A leucine on a strand of the target, an EthD family reductase from Lachnospiraceae, offers its greasy side chain to several residues of the starting nanobody.

Target sequence: MVKLTVMYPYQEDFTFDFDYYINHHIVIHKADPNVLGIIVEKGCNAFRGGGTPGLVCAAHFFYESIGTLNESRTPEKGARQLADIPNFTNITPIDQISEIEFLNLQET

Starting nanobody: EVQLVESGGGLVQAGESLRLSCAASGSLFGVLQMGWYRQPPGKQREGVAAIWDDGDAYYAESVKGRFAISKANAKNTVYLQMNSLRPEDTAVYYCKVFTLRGLYWGQGTQVTVSS

Backbone model:
Amino acid sequence: MVKLTVMYPYQEDFTFDFDYYINHHIVIHKADPNVLGIIVEKGCNAFRGGGTPGLVCAAHFFYESIGTLNESRTPEKGARQLADIPNFTNITPIDQISEIEFLNLQET
Amino acid sequence: EVQLVESGGGLVQAGESLRLSCAASGSLFGVLQMGWYRQPPGKQREGVAAIWDDGDAYYAESVKGRFAISKANAKNTVYLQMNSLRPEDTAVYYCKVFTLRGLYWGQGTQVTVSS
Repeated sequence: MVKLTVMYPYQEDFTFDFDYYINHHIVIHKADPNVLGIIVEKGCNAFRGGGTPGLVCAAHFFYESIGTLNESRTPEKGARQLADIPNFTNITPIDQISEIEFLNLQET
Repeated sequence: EVQLVESGGGLVQAGESLRLSCAASGSLFGVLQMGWYRQPPGKQREGVAAIWDDGDAYYAESVKGRFAISKANAKNTVYLQMNSLRPEDTAVYYCKVFTLRGLYWGQGTQVTVSS
């Protein structure tokens, strides 16, 4: 299992519209049959040192394999996503692909 | 321990319909998405349909307008209605559930569509 992480680093004077992001921007990923799951997180605070968070937002897109992720990577999809960024943020995102080494959340 | 059990597969003629069901044997926690995948003979597994926790449903292009995914949350069950079946739809069909605790797969059910 692999994960694409898209991160929006904190910067002064940032704007980020979470309602637009969740209801409009990530729809392309929800429509992708290779995407298993999506987690969107809003940065609250830094854990050590306190104060502002390192990331304003992080979005996690889960795939079964690097193969299924690469099937979903097209120039058209990439261009649509880049063009949509100004509609919800002034932050330049960074991204990475990671292998999932462990996944288990406890029921509350 | 969650186990997913598919049912409703079989042999049908082209143009006919099948309804697949997938039920969880245990409690599901933190369900994010439920879906159906298929593995055609000699090919890799491919996504067919997905339904998100909010009820939004999405389909592969090859099945749009023919297949319908639905869920019954109270029964922890996901369904795939397959209409206007074609020989190209012949595959082992797998149920998938992604949760905050992990990814669960069913064992698969064979669907065979003859001309």

That leucine is L36, with residues numbered sequentially along each chain rather than by an antibody scheme. All structures and binding effects here are model predictions, not experimental findings.

## Design 1

The binder's K96, in CDR3, rests against the target's L36. What does K96→F do?

Result: Predicted affinity falls. Phenylalanine might seem a natural partner for leucine, but no reliable pose emerges to explain the loss.

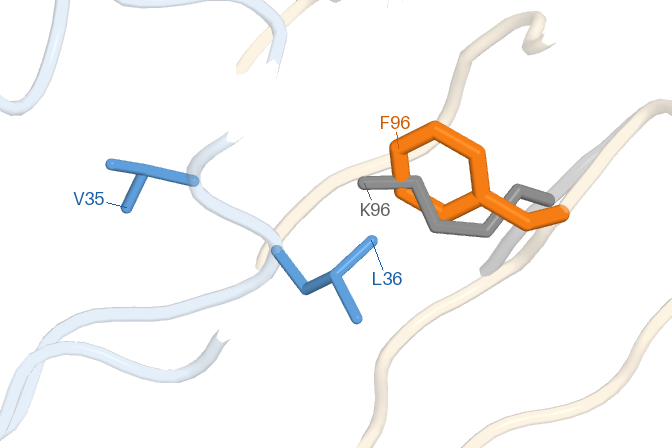
K96→F near target V35 and L36, with the old side chain gray, the new one orange and target residues blue. Dashes in these pictures mark polar contacts in a single prediction; the text counts only contacts that most of the models share.

## Design 2

In CDR2, D56 forms a salt bridge with target K30, while CDR3's R101 hydrogen-bonds to target N104 and the L105 backbone. How does D56→G/R101→T fare?

Result: It is a poorer predicted binder, with an uncertain pose. Losing either long-standing polar contact could be responsible.

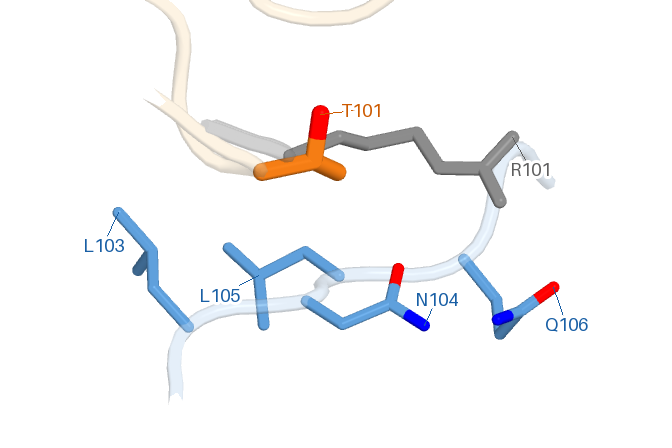
R101→T overlaid on the earlier pose, near target L103 through Q106.

## Design 3

CDR1's L32 only grazes target I38. Does L32→I matter?

Result: Predicted affinity falls, and the model cannot place the binder confidently. So faint a contact does not explain why.

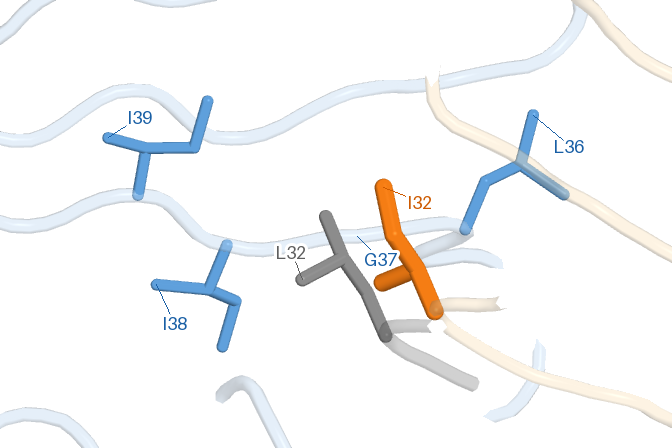
L32→I near target L36 through I39.

## Design 4

F29, in CDR1, lies against target Q106 and E107. What follows from F29→S?

Result: This is a poorer predicted binder, lacking a dependable pose. The starting arrangement may need the ring's packing.

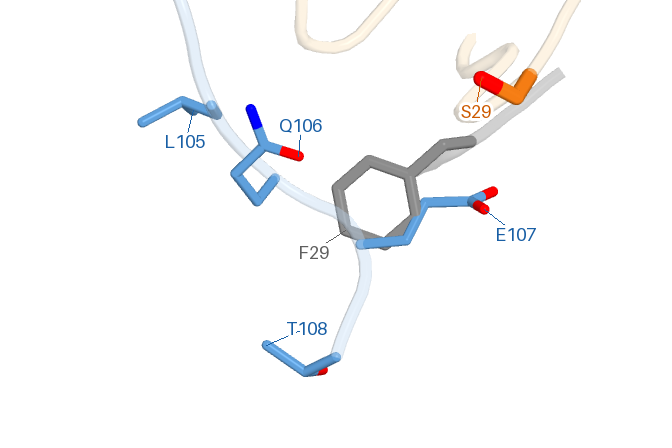
F29→S near target L105 through T108.

## Design 5

CDR3's L100 packs against target L105, and their backbones share a hydrogen bond. With F29 still on target Q106 and E107, what about F29→S/L100→G?

Result: Predicted affinity falls, leaving the pose unresolved. Both changes strip packing from the target's tail, but F29→S alone already loses, so glycine's part is unclear.

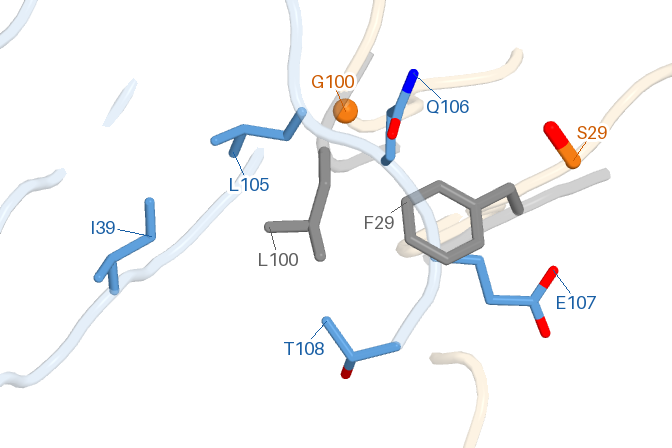
F29→S/L100→G near target I39 and L105 through T108.

## Design 6

CDR1's Q33 hydrogen-bonds to the target's V35 backbone and touches L36. CDR2's W52 bonds to the target's K30 backbone and covers K30, V35, G37 and I38. How does Q33→M/W52→D compare?

Result: The pair makes a poorer predicted binder, with no trustworthy pose. Methionine cannot donate glutamine's hydrogen bond, nor can aspartate replace tryptophan's broad surface; either could matter.

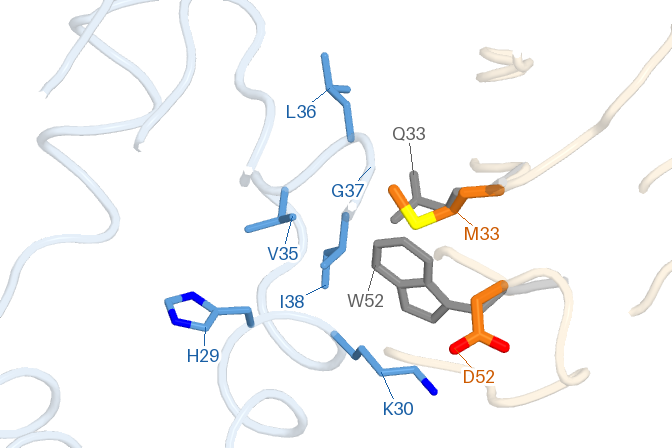
Q33→M/W52→D overlaid on the earlier pose, near target H29, K30 and V35 through I38.

## Design 7

CDR2's Y58 leans on target K30 and A31, and CDR3's F98 nestles among target M1, L36, G37, F62 and L103. What happens with Y58→M/F98→L?

Result: Predicted affinity falls and placement is uncertain. Leucine may underfill the hydrophobic patch, though the changes cannot be separated.

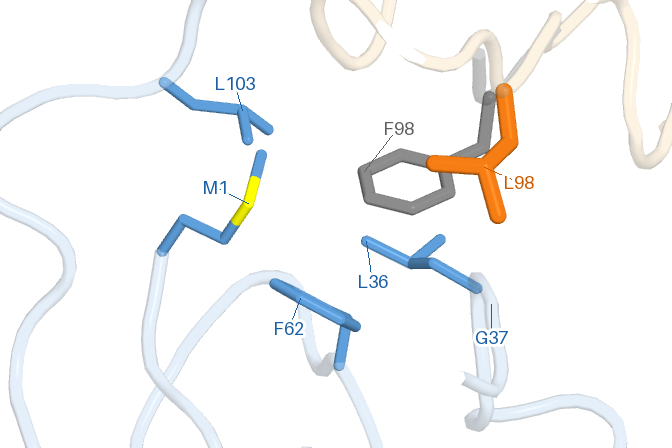
F98→L overlaid on the earlier pose, near target M1, L36, G37, F62 and L103.

## Design 8

The binder's D56 pairs with target K30. What does D56→Y do by itself?

Result: It gives a poorer predicted binder without a settled pose. Tyrosine, like the earlier glycine, lacks negative charge, suggesting that the salt bridge helps.

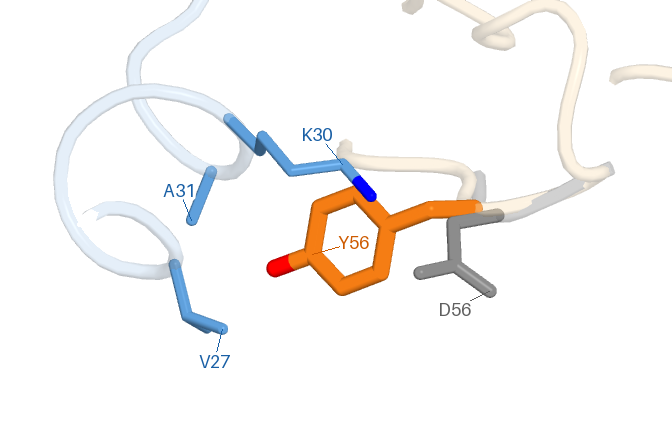
D56→Y overlaid on the earlier pose, near target V27, K30 and A31.

## Design 9

The binder's L100 meets target L105 through both side chain and backbone. How is L100→V received?

Result: Predicted affinity falls, with the pose in doubt. Valine branches close to the backbone and might hinder the hydrogen bond there.

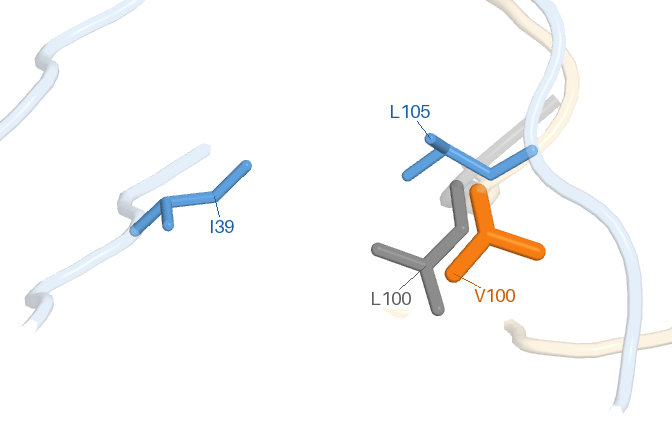
L100→V near target I39 and L105.

## Design 10

The binder's Y58 touches target K30 and A31, and its L100 touches target L105. What comes of Y58→V/L100→G?

Result: Predicted affinity rises, making this the running best. V58 packs against target A31 and P33, and G100 keeps the backbone bond to L105. In the framework, Y37 shifts its hydrogen bond from the target's P33 backbone to N34's and touches E64, while G47 also bonds to N34. Binder R101 loses its bond to L105. The smaller residues may let the nanobody settle differently, but neither earns the credit alone.

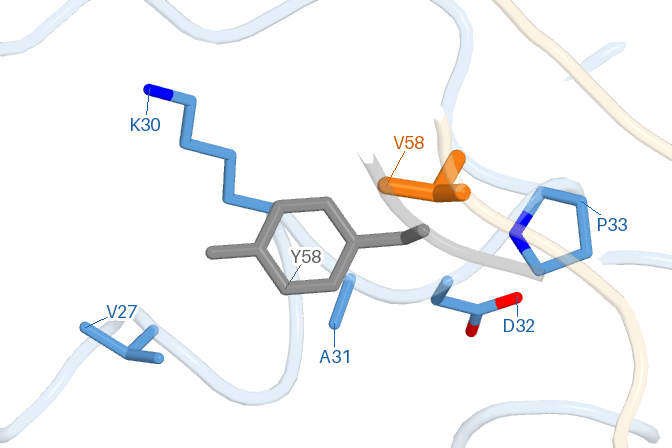
Y58→V near target V27 and K30 through P33.

## Design 11

Binder F29 now just brushes target L105 and E107, while Q33 still bonds to the V35 backbone and touches L36. What does F29→S/Q33→T bring?

Result: It is a better predicted binder, and both changes are kept. S29 rests on target E107, and T33 hydrogen-bonds to the L36 backbone. The ring may have become dispensable in this pose, or threonine may offset its loss.

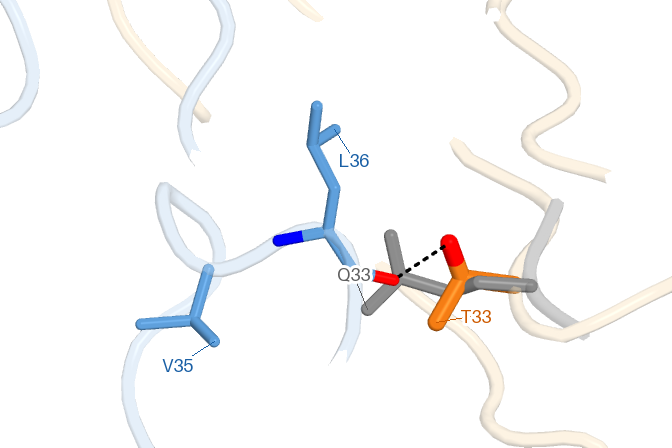
Q33→T near target V35 and L36.

## Design 12

Binder L32 now lightly touches target L36. How does L32→I fare here?

Result: Predicted affinity rises, and the change is carried forward. I32 skims target L36 and G37, too lightly to explain the gain. The same change loses in design 3, so its surroundings appear decisive.

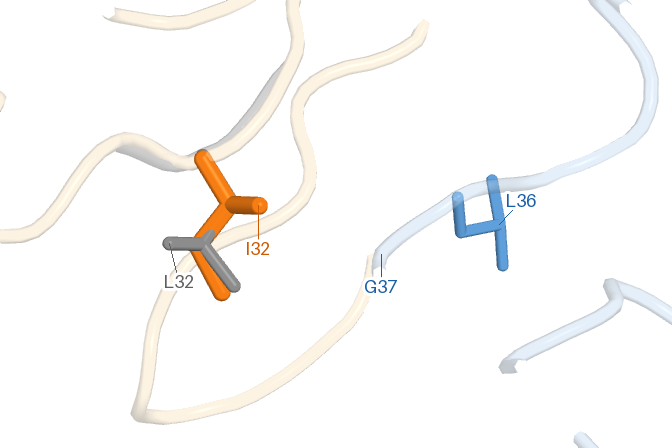
L32→I near target L36 and G37.

## Design 13

The binder's own L103, in CDR3, packs against target L36 and E64. What is the effect of L103→K?

Result: Predicted affinity falls sharply. K103 forms a salt bridge with target E64 and touches M1, but leaves L36. The charge pair apparently cannot replace leucine's hydrophobic fit.

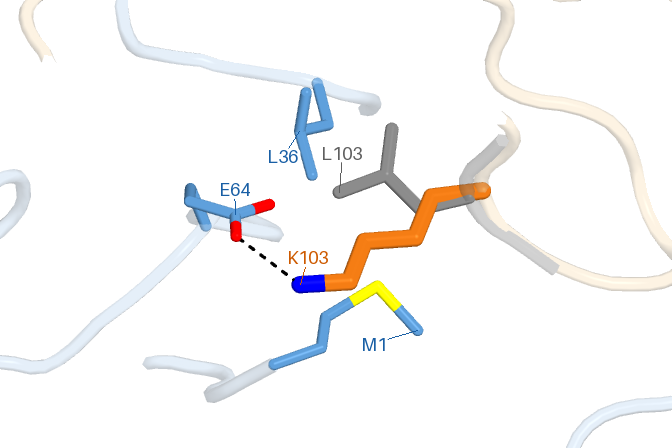
Binder L103→K near target M1, L36 and E64.

## Design 14

Binder F98 sits among target M1, L36, G37, F62 and L103. Where does F98→W lead?

Result: To a much poorer predicted binder, with no credible pose. The larger ring system probably crowds a space that suits phenylalanine.

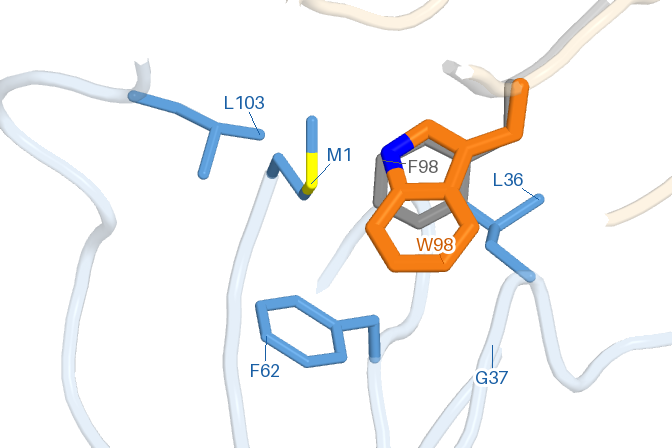
F98→W near target M1, L36, G37, F62 and L103.

## Design 15

CDR3's G102 makes only glancing contact with target L103. What does G102→V do?

Result: Predicted affinity falls. V102 finds no stable partner, and binder G100 loses its backbone bond to target L105, although Y37 gains contact with target T68. The loop may need glycine's backbone freedom.

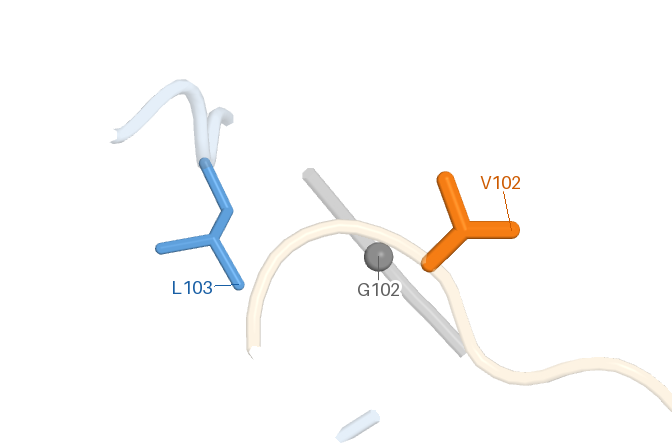
G102→V near target L103.

## Design 16

Binder L103 still lies against target L36 and E64. How does L103→F compare?

Result: It is a far poorer predicted binder. F103 touches the same residues, so contacts alone do not explain the drop. Together with the lysine result, this suggests that leucine's shape matters.

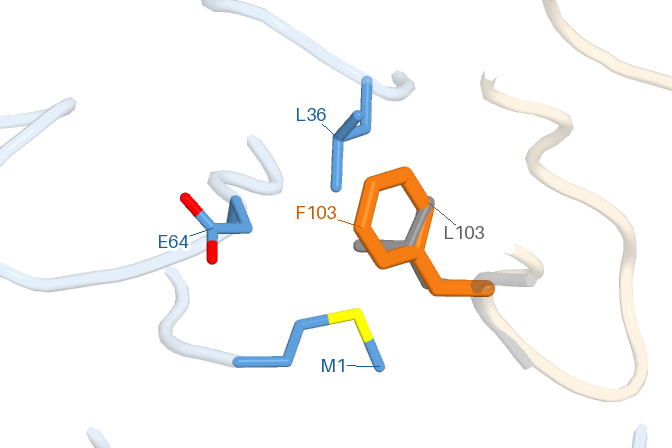
Binder L103→F near target M1, L36 and E64.

## Design 17

Binder K96 now hydrogen-bonds to the target's P33 backbone as well as touching L36. What does K96→F do in this setting?

Result: Predicted affinity rises, giving a new running best. F96 gives up the hydrogen bond and stays against L36. Avoiding a partly buried charge may help, but evidently only with suitable neighbors, given design 1.

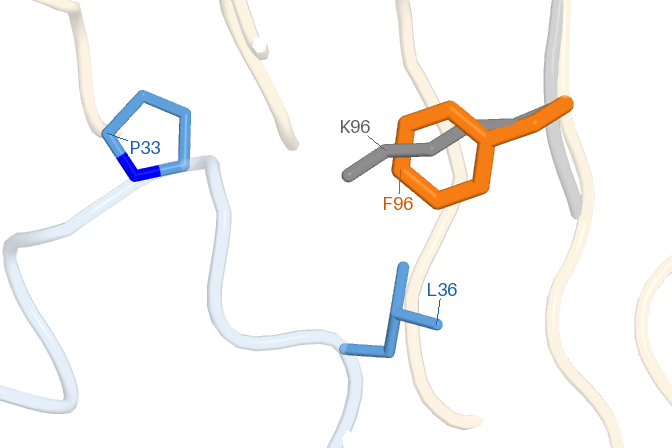
K96→F near target P33 and L36.

## Design 18

CDR2's D53 has no lasting contact with the target. Does D53→N make a difference?

Result: Predicted affinity is essentially unchanged, and the running best stands. N53 also finds no steady partner, so charge here seems unimportant.

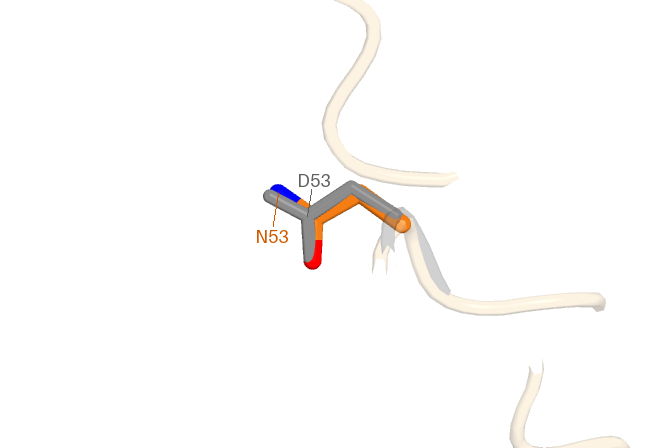
D53→N, with no target residue close enough to draw.

## What the predictions favor

The overall best is design 17, carrying F29→S/L32→I/Q33→T/Y58→V/K96→F/L100→G. It is a far better predicted binder than the start, with a confidently modelled interface.

Final nanobody: EVQLVESGGGLVQAGESLRLSCAASGSLSGVITMGWYRQPPGKQREGVAAIWDDGDAVYAESVKGRFAISKANAKNTVYLQMNSLRPEDTAVYYCFVFTGRGLYWGQGTQVTVSS

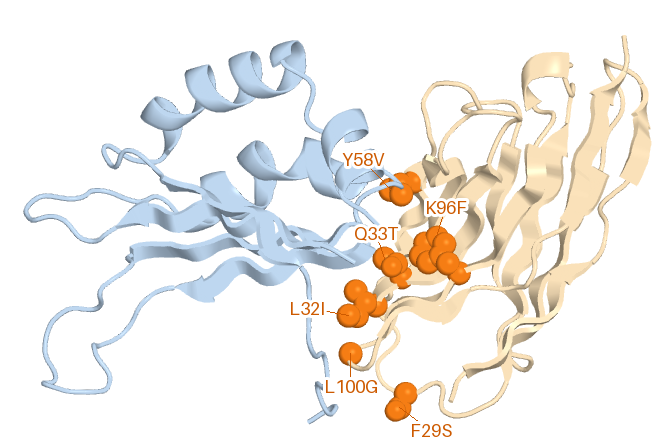
The final complex, with the target pale blue, the binder pale orange and side chains that differ from the start as orange spheres.

The predictions favor a close hydrophobic fit around the target's L36, with phenylalanine at binder positions 96 and 98 and leucine at 103. Around the target's K30, they favor keeping W52's broad ring and the acidic D54 and D56, though only position 56 is tested alone.

Exposed target backbone provides further anchors: binder T33 bonds to L36, Y37 and G47 to N34, Q44 to G67, and G100 to N104 and L105. The smaller residues at binder positions 29, 33, 58 and 100 are supported only in pairs.

The predictions disfavor tryptophan at binder position 98, lysine or phenylalanine at 103, valine at 100 or 102, and removing the charge at 56. I32 and F96 are favored only once other changes are in place, so each side chain must suit its neighbors as well as the target.